# Mutating an antibody against a Paramecium HSF-type domain

The antibody covers two helical patches and their adjoining loops on an HSF-type DNA-binding domain-containing protein from Paramecium. All structures and binding effects here are computed, and only experiment could confirm them.

Target: MENGHSIPVFLTKLYTIVQGNQEQEILRFDESGRILVLADQERLQQYLLPEYFGHKNLPSFLRQLNMYGFKKRHNNGLLEFKHKYFRRDGKIIFESNQEKK

Starting Fv: VH: EVQLVESGGGLVQPGGSLRLSCAASGFSVDEGFMHWVRQSPGKGLEWVARISVEADLTRYADSVKGRFTISADTSKNTAYLQMNSLRAEDTAIYYCSRGKDTDIWTEAYWGQGTLVTVSS VL: DIQMTQSPILLSASVGDRVTITCRASQDIYYMLAWYQQRTNGSPRLLIYSATNLESGVPSRFSGSRSGTDFTLTISSLQPEDIADYYCQQNLRVPFTFGAGTKVEIK

Computed backbone of the complex, before any changes:
């Protein structure tokens, strides 16, 4: 077993942000646990991006989501992102991302 | 090649002030995070402060809030730690450190350290 | 504050031994954990970032793993140059706390 192989830092930070209770008003999983909901772009740019990524560049963050295979859609006036392996349970993200290398 | 060189340490009396400098080369201080971390025999390694110039963000350990100020001068590519109201427990080797570009909050690069001694 | 409990404080082993150092976080820090090596009179050196990722230039005998809030640094075959102090650090939230350290020495 074991591989200790890279889990992309972007994904570990993203998962951590989404699981944090304080950030549910900004970025969260939907009730299914399979869709990432960007509920507040302004506060993402002003508070979460600085704290976790050291910048305020929303376009760069969105570009990274696309680079990691998140599919964007609009729903109920909000941007939503779906990734085959990025889910609330977290286990699938880490196991499947190793395969994409 | 990334290099960090701290300076400004020395002996100071309690209540005194010092300013530490961290001259950086091989990267720009206006990108990512810079940190100050101190090490003492009694407390081991202790994170002190961090700055992101790009994000206009500073954060401090509770033990130094209100007494220390982290800053950067991008034209000199240098970070600073202004230390006021120094106490004996601030005695330590002070390191500046920098995150790796792919992991901007993990201290991948460290300077050699500068000793601050607070004693009457 | 998140406390990092590191063990053992002192580890004596022979060259060639497999050695294991652990850190336990007082709350979930996910993968926001780094391991550092510090030789006598030296500065800390990053070994492992994001709990499991080997830093460039670090020998492959070093590895990191996570089980919940328990984190492990493993040296698969101890070498003389691995004699140092080892520290973990959580990087989830301020203050970014370190473990107390593990001194590794030759028996």
């Amino acid at each position: 077993m074991e591989n200790g192989h890279s889990i992309p830092v972007f994904l570990t930070k993203l998962y951590t942000i989404v699981q944090g209770n304080q950030e549910q008003e900004i970025l969260r999983f939907d009730e299914s646990g399979r869709i990432l909901v960007l509920a507040d772009q302004e506060r993402l740019q002003q508070y979460l991006l600085p704290e976790y990524f050291g910048h305020k560049n929303l376009p760069s963050f969105l570009r990274q989501l696309n680079m990691y295979g998140f599919k964007k859609r609009h729903n109920n006036g909000l941007l939503e992102f779906k990734h085959k392996y990025f889910r609330r349970d977290g286990k699938i993200i880490f196991e499947s991302n190793q395969e994409k290398k | 090649e990334v290099q960090l060189v701290e300076s400004g340490g020395g002996l100071v009396q309690p209540g005194g002030s010092l300013r530490l400098s961290c001259a950086a080369s091989g990267f720009s201080v206006d990108e990512g995070f810079m940190h100050w971390v101190r090490q003492s025999p009694g407390k081991g390694l202790e994170w002190v402060a961090r700055i992101s110039v790009e994000a206009d963000l500073t954060r401090y350990a509770d033990s130094v809030k209100g007494r220390f100020t982290i800053s950067a001068d991008t034209s000199k590519n240098t970070a600073y730690l202004q230390m006021n109201s120094l106490r004996a427990e601030d005695t330590a080797i002070y390191y500046c450190s920098r995150g790796k570009d792919t992991d901007i909050w993990t201290e991948a690069y460290w300077g050699q350290g500068t000793l601050v001694t607070v004693s009457s | 504050d998140i406390q990092m409990t590191q063990s053992p404080i002192l580890l004596s082993a022979s060259v060639g031994d497999r050695v294991t150092i652990t850190c336990r976080a007082s709350q979930d820090i996910y993968y926001m954990l780094a391991w550092y090596q510090q030789r006598t009179n030296g500065s800390p050196r990053l070994l492992i970032y994001s709990a499991t990722n080997l830093e460039s230039g670090v020998p492959s005998r070093f590895s990191g793993s996570r089980s919940g809030t328990d984190f492990t640094l493993t040296i698969s075959s101890l070498q003389p140059e691995d004699i140092a102090d080892y520290y973990c650090q959580q990087n989830l939230r301020v203050p970014f706390t370190f473990g107390a350290g593990t001194k590794v020495e030759i028996k």

Numbering is sequential along each chain. Antibody residues carry VH or VL, and unprefixed residues are the target's. VL lies along the helix from V9 to Q19, while VH grips P50 and E51 and the following loop at G54 and H55. Each design mutates the incumbent, the best so far, and is compared with it.

## VH R50→I, S52→R, R59→K and I104→R

This design underperforms badly in silico, with no reliable pose. In CDR-H2, VH R50 and VH R59 form salt bridges with E51, and VH S52 hydrogen-bonds to the G54 backbone. Disturbing all three is probably costly, and VH R104 could add repulsion near K13.

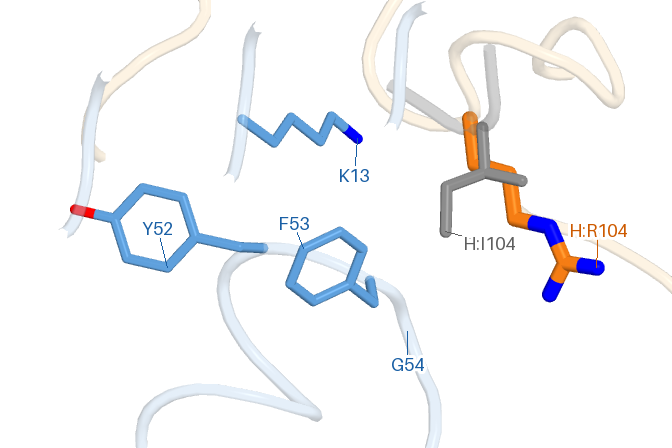
VH I104→R with K13, Y52, F53 and G54; close-ups show old side chains gray, new ones orange and target residues blue. The close-ups each come from a single predicted structure, whose polar contacts are dashed; the text follows the consensus of the predictions, so the two can differ.

## VL T52→S and L92→V

The predicted effect is positive, making this the incumbent. In CDR-L3, valine keeps leucine's contact with T16, while VL S52 gives up faint contacts with H5 and I7. Neither change obviously explains the gain.

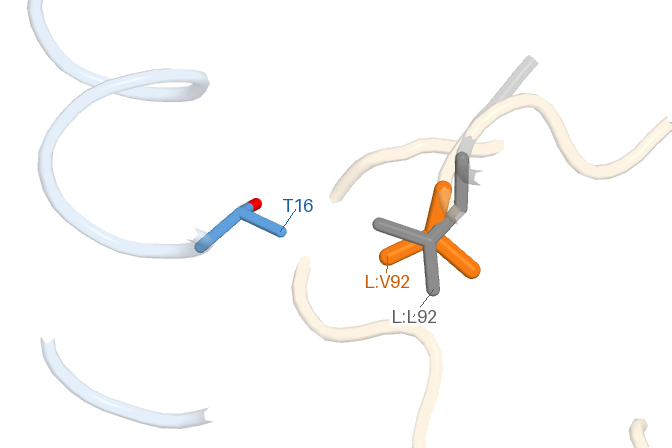
VL L92→V beside T16.

## VH E54→D, T102→I, D103→Y and VL V92→W

These mutations are predicted to diminish binding sharply. VH Y103 reaches F10, F53 and Q64, and VL W92 spreads from T16 to I17, G20 and Y52. However, the shorter VH D54 leaves H55, and VL loses packing against T12 and S6. The added bulk may unseat existing contacts.

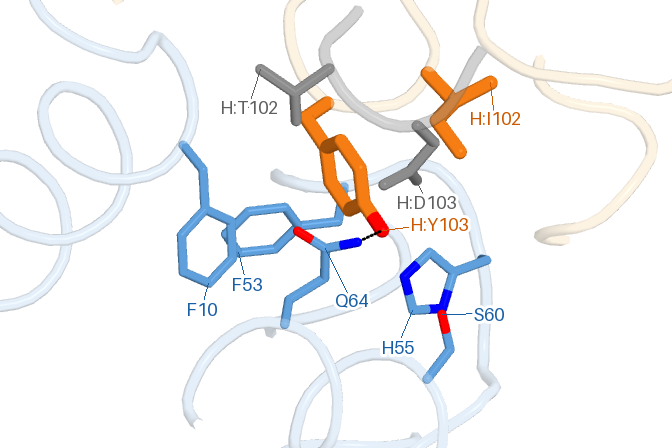
VH D103→Y and T102→I with F10, F53, H55, S60 and Q64, the old binder overlaid on the new pose.

## VH E54→L, VL Y30→Q and N53→L

A much weaker binder is expected, and its placement is uncertain. Glutamine lacks the broad ring that VL Y30, in CDR-L1, lays across Y15, T16 and Q19. Leucine cannot reproduce the VL N53 side chain's hydrogen bonding, and the incumbent bonds to the I7 backbone there.

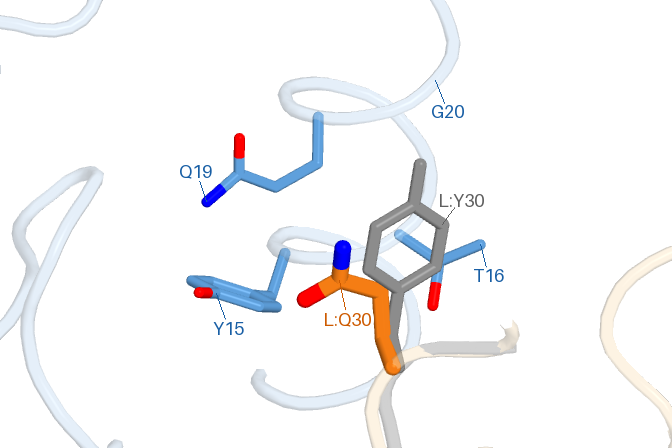
VL Y30→Q overlaid on the earlier pose, with Y15, T16, Q19 and G20.

## VH S52→D, L57→F and K100→G

The set is predicted to be strongly deleterious, leaving no trustworthy pose. Aspartate puts a charge where VH S52 meets the G54 backbone, and phenylalanine may crowd P50 and E51, against which VH L57 rests.

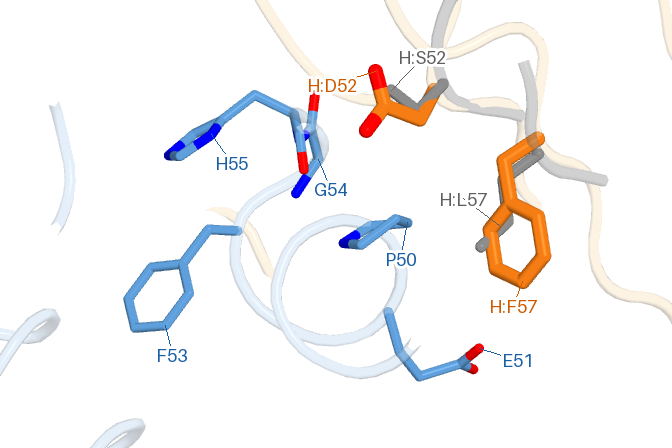
VH S52→D and L57→F overlaid on the earlier pose, with P50, E51 and F53 to H55.

## VH K100→R, VL Y30→R and V92→L

The predicted effect is strongly negative, with no convincing docking. VH K100 only grazes V9 and K13, and leucine at VL 92 already sat against T16 in the start, so losing the VL Y30 ring is the likeliest cause.

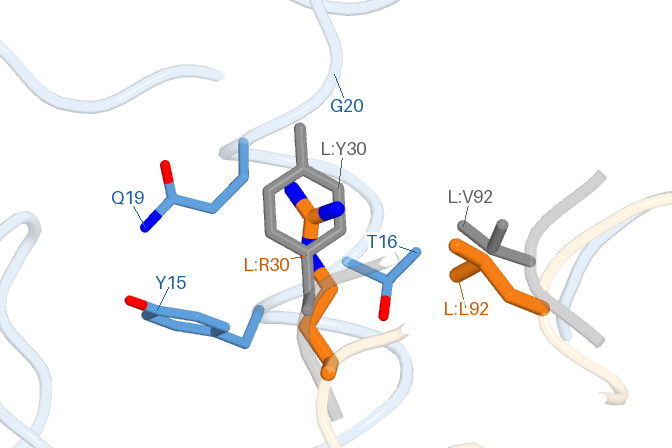
VL Y30→R and V92→L with Y15, T16, Q19 and G20.

## VH R50→H and VL M32→D

This pair underperforms in silico. VL D32 trades methionine's packing on T12 and T16 for a salt bridge to K13 and a hydrogen bond to T16. The shorter VH H50, however, loses both arginine's salt bridge and its backbone hydrogen bond to E51, which may outweigh that gain.

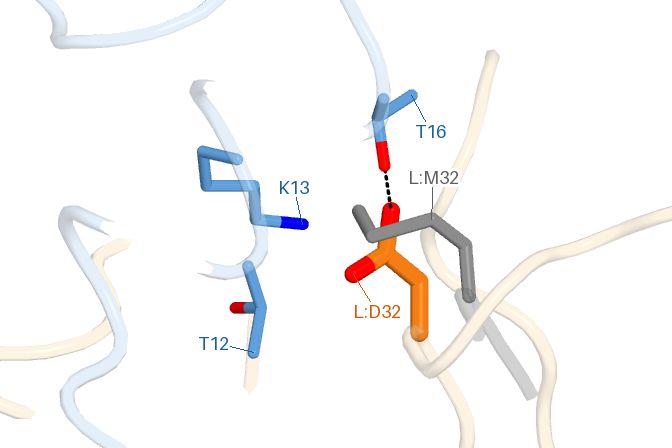
VL M32→D with T12, K13 and T16.

## VH K100→R, W105→I and VL S50→N

This design outperforms the incumbent in silico and replaces it. In CDR-L2, VL N50 keeps serine's hydrogen bond to T12, adds one to the I7 backbone and packs against V9 and T12. VH I105 finds Y52, where tryptophan had no lasting contact. Either could help, while VH R100 makes no persistent contact.

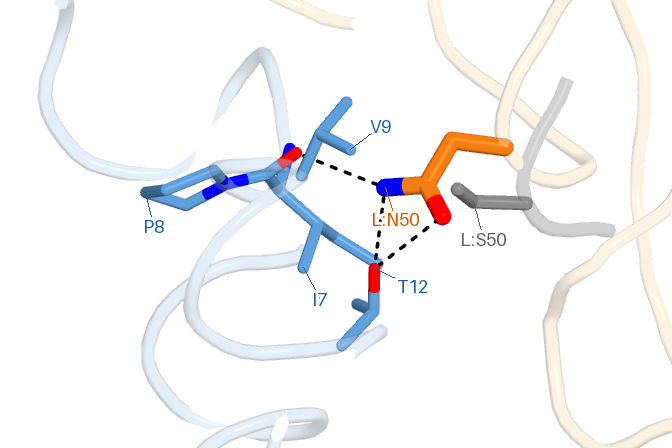
VL S50→N with I7, P8, V9 and T12.

## VH L57→I, VL Y30→W and Y49→L

Predicted binding drops steeply and the pose shifts. VH I57 still covers P50 and E51, but the larger VL W30 leaves Y15 and T16 for Q19 and D89. In the framework, VL L49 loses tyrosine's contact with V9. Both changes plausibly loosen the hold on the helix.

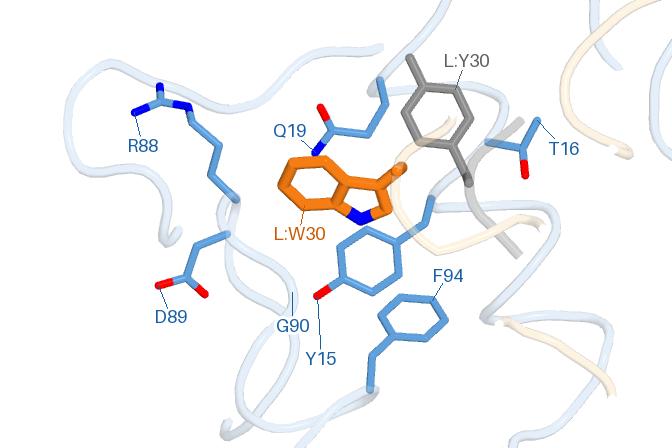
VL Y30→W with Y15, T16, Q19, R88 to G90 and F94.

## VL Y30→R and R93→A

The pair is expected to be a far weaker binder. VL R30 hydrogen-bonds to Q19 but abandons Y15 and T16, and VL M32 also loses T16. Since VL R93 only brushed Q22, the missing ring is the main suspect.

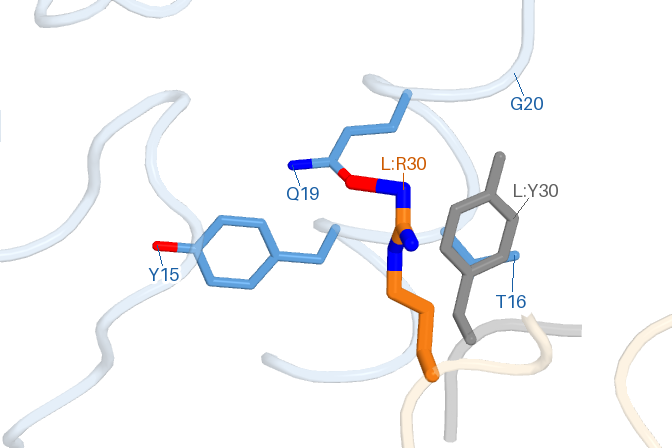
VL Y30→R with Y15, T16, Q19 and G20.

## VH R50→K, A55→Y, VL Y31→L and N53→E

These mutations are predicted to be highly deleterious, and no dependable pose emerges. VH A55 nestles against P50, G54 and H55, probably leaving little room for tyrosine. The VH R50 bonds to E51, VL Y31 packing on I7, T12 and I93, and VL N53 bond to I7 are all at risk too.

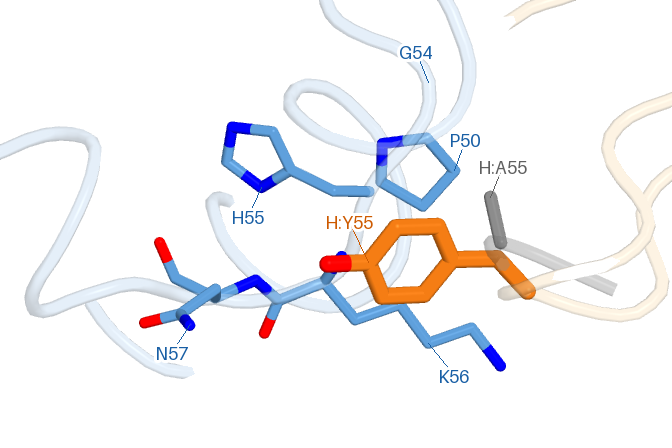
VH A55→Y overlaid on the earlier pose, with P50 and G54 to N57.

## VH F33→G, R59→Y and D103→P

The design falls far behind in silico, without a settled pose. Glycine removes the CDR-H1 ring lying on G54, tyrosine cannot form a salt bridge with E51, and proline may distort CDR-H3 beside V9.

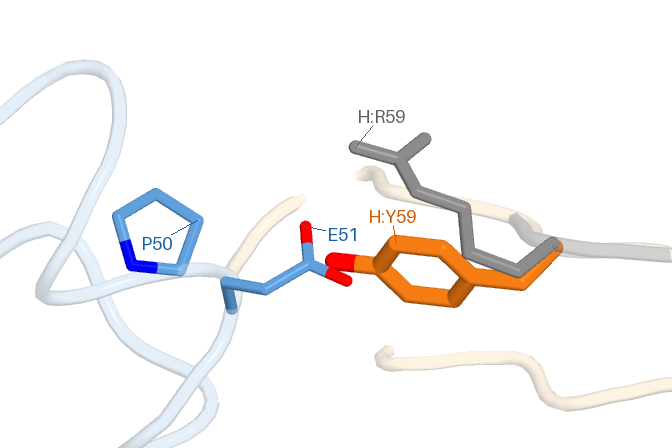
VH R59→Y overlaid on the earlier pose, with P50 and E51.

## VH T102→S and VL V94→T

The pair is predicted to be neutral, so the incumbent stays. Both changes are conservative and peripheral: VH 102 skims V9 either way, and VL 94 loses only a glancing contact with E51.

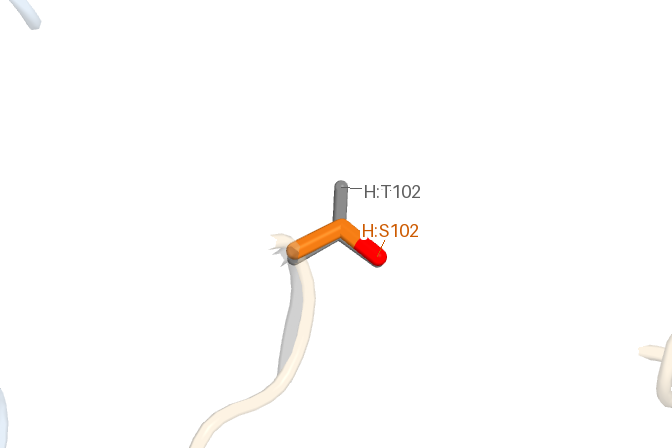
VH T102→S, with no target residue close enough to draw.

## VL Y30→R, N50→S and R93→K

The predicted effect is large and negative. VL R30 contacts T16 and Q19, bonding to the latter's backbone, but misses Y15. VL S50 retains only packing on T12, and VL K93 makes no stable contact. Again, arginine seems a poor substitute for the ring.

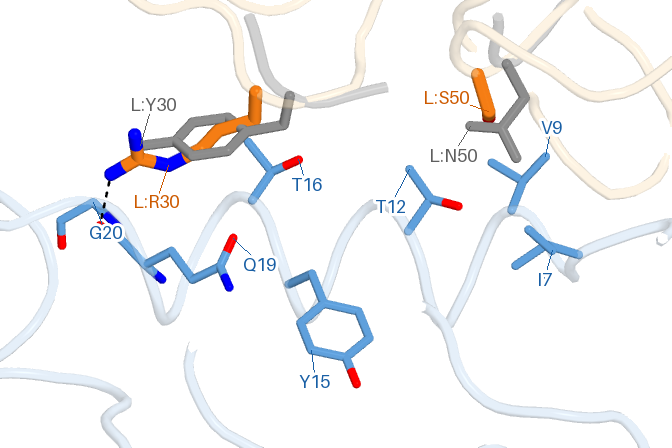
VL Y30→R and N50→S with I7, V9, T12, Y15, T16, Q19 and G20.

## VH F33→L, VL N53→R, V92→I and R93→L

These mutations are predicted to diminish binding greatly, and the pose is unresolved. Leucine offers G54 no flat face, and arginine may be too long for the VL N53 site at S6 and I7. The two CDR-L3 positions had only marginal contacts to lose.

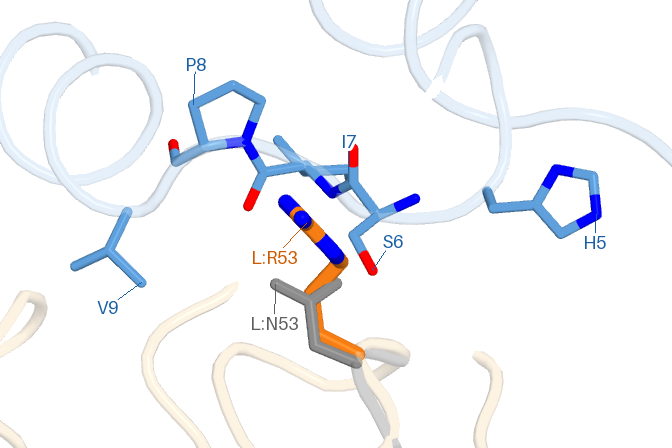
VL N53→R overlaid on the earlier pose, with H5 to V9.

## VH D56→G, G99→L, T102→S and VL N50→S

This combination is predicted to boost binding and becomes the incumbent. None of the new residues makes a firm contact, and VL S50 surrenders asparagine's hydrogen bonds. Instead the pose shifts: VH F33 gains Y52 and F53, and the VH D101 backbone bonds to K13, while VH I104, VH I105 and VL M32 lose some packing. The benefit looks indirect and cannot be assigned to one mutation.

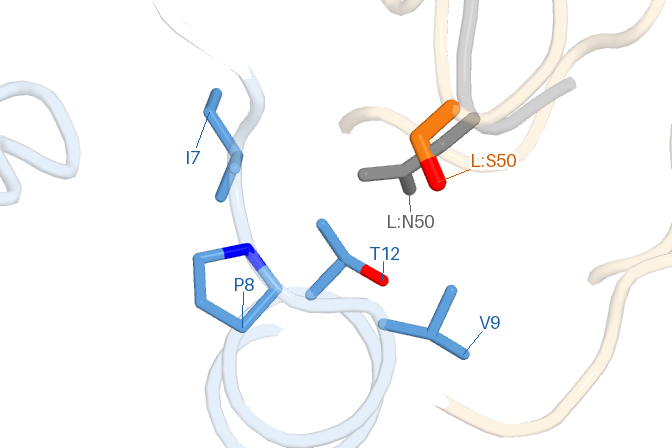
VL N50→S with I7, P8, V9 and T12.

## What the target wants

That last design is the best overall, with a confidently modelled interface and much stronger predicted binding than the start. It carries VH D56→G, G99→L, K100→R, T102→S and W105→I, plus VL T52→S and L92→V.

Final Fv: VH: EVQLVESGGGLVQPGGSLRLSCAASGFSVDEGFMHWVRQSPGKGLEWVARISVEAGLTRYADSVKGRFTISADTSKNTAYLQMNSLRAEDTAIYYCSRLRDSDIITEAYWGQGTLVTVSS VL: DIQMTQSPILLSASVGDRVTITCRASQDIYYMLAWYQQRTNGSPRLLIYSASNLESGVPSRFSGSRSGTDFTLTISSLQPEDIADYYCQQNVRVPFTFGAGTKVEIK

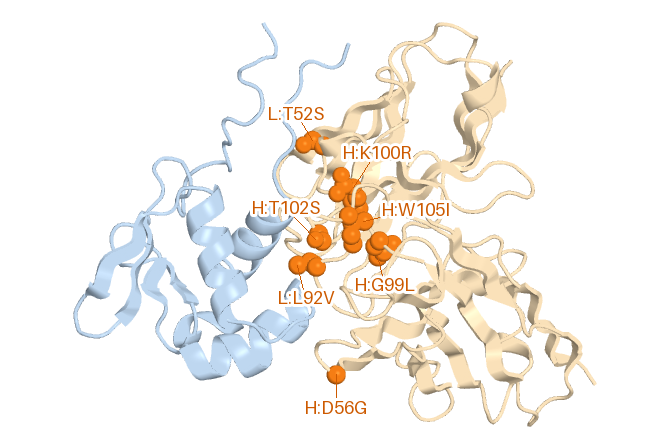
The final complex, target pale blue and binder pale orange, with side chains that differ from the start as orange spheres.

Around E51 and G54, the predictions favor arginines at VH 50 and 59, small residues at VH 52 and 55, leucine at VH 57 and phenylalanine at VH 33. VH D103 adds hydrogen bonds to Y68 and the V9 and F10 backbone.

Along the V9 to Q19 helix, they favor tyrosines at VL 30, 31 and 49, methionine at VL 32 and a compact valine at VL 92, with VL N53 bonding to the I7 backbone.

They argue against giving up the E51 salt bridges, replacing VL Y30 or crowding the G54 loop, although these mutations were always tested alongside others. The predicted gains come from changes around these anchors that leave them in place.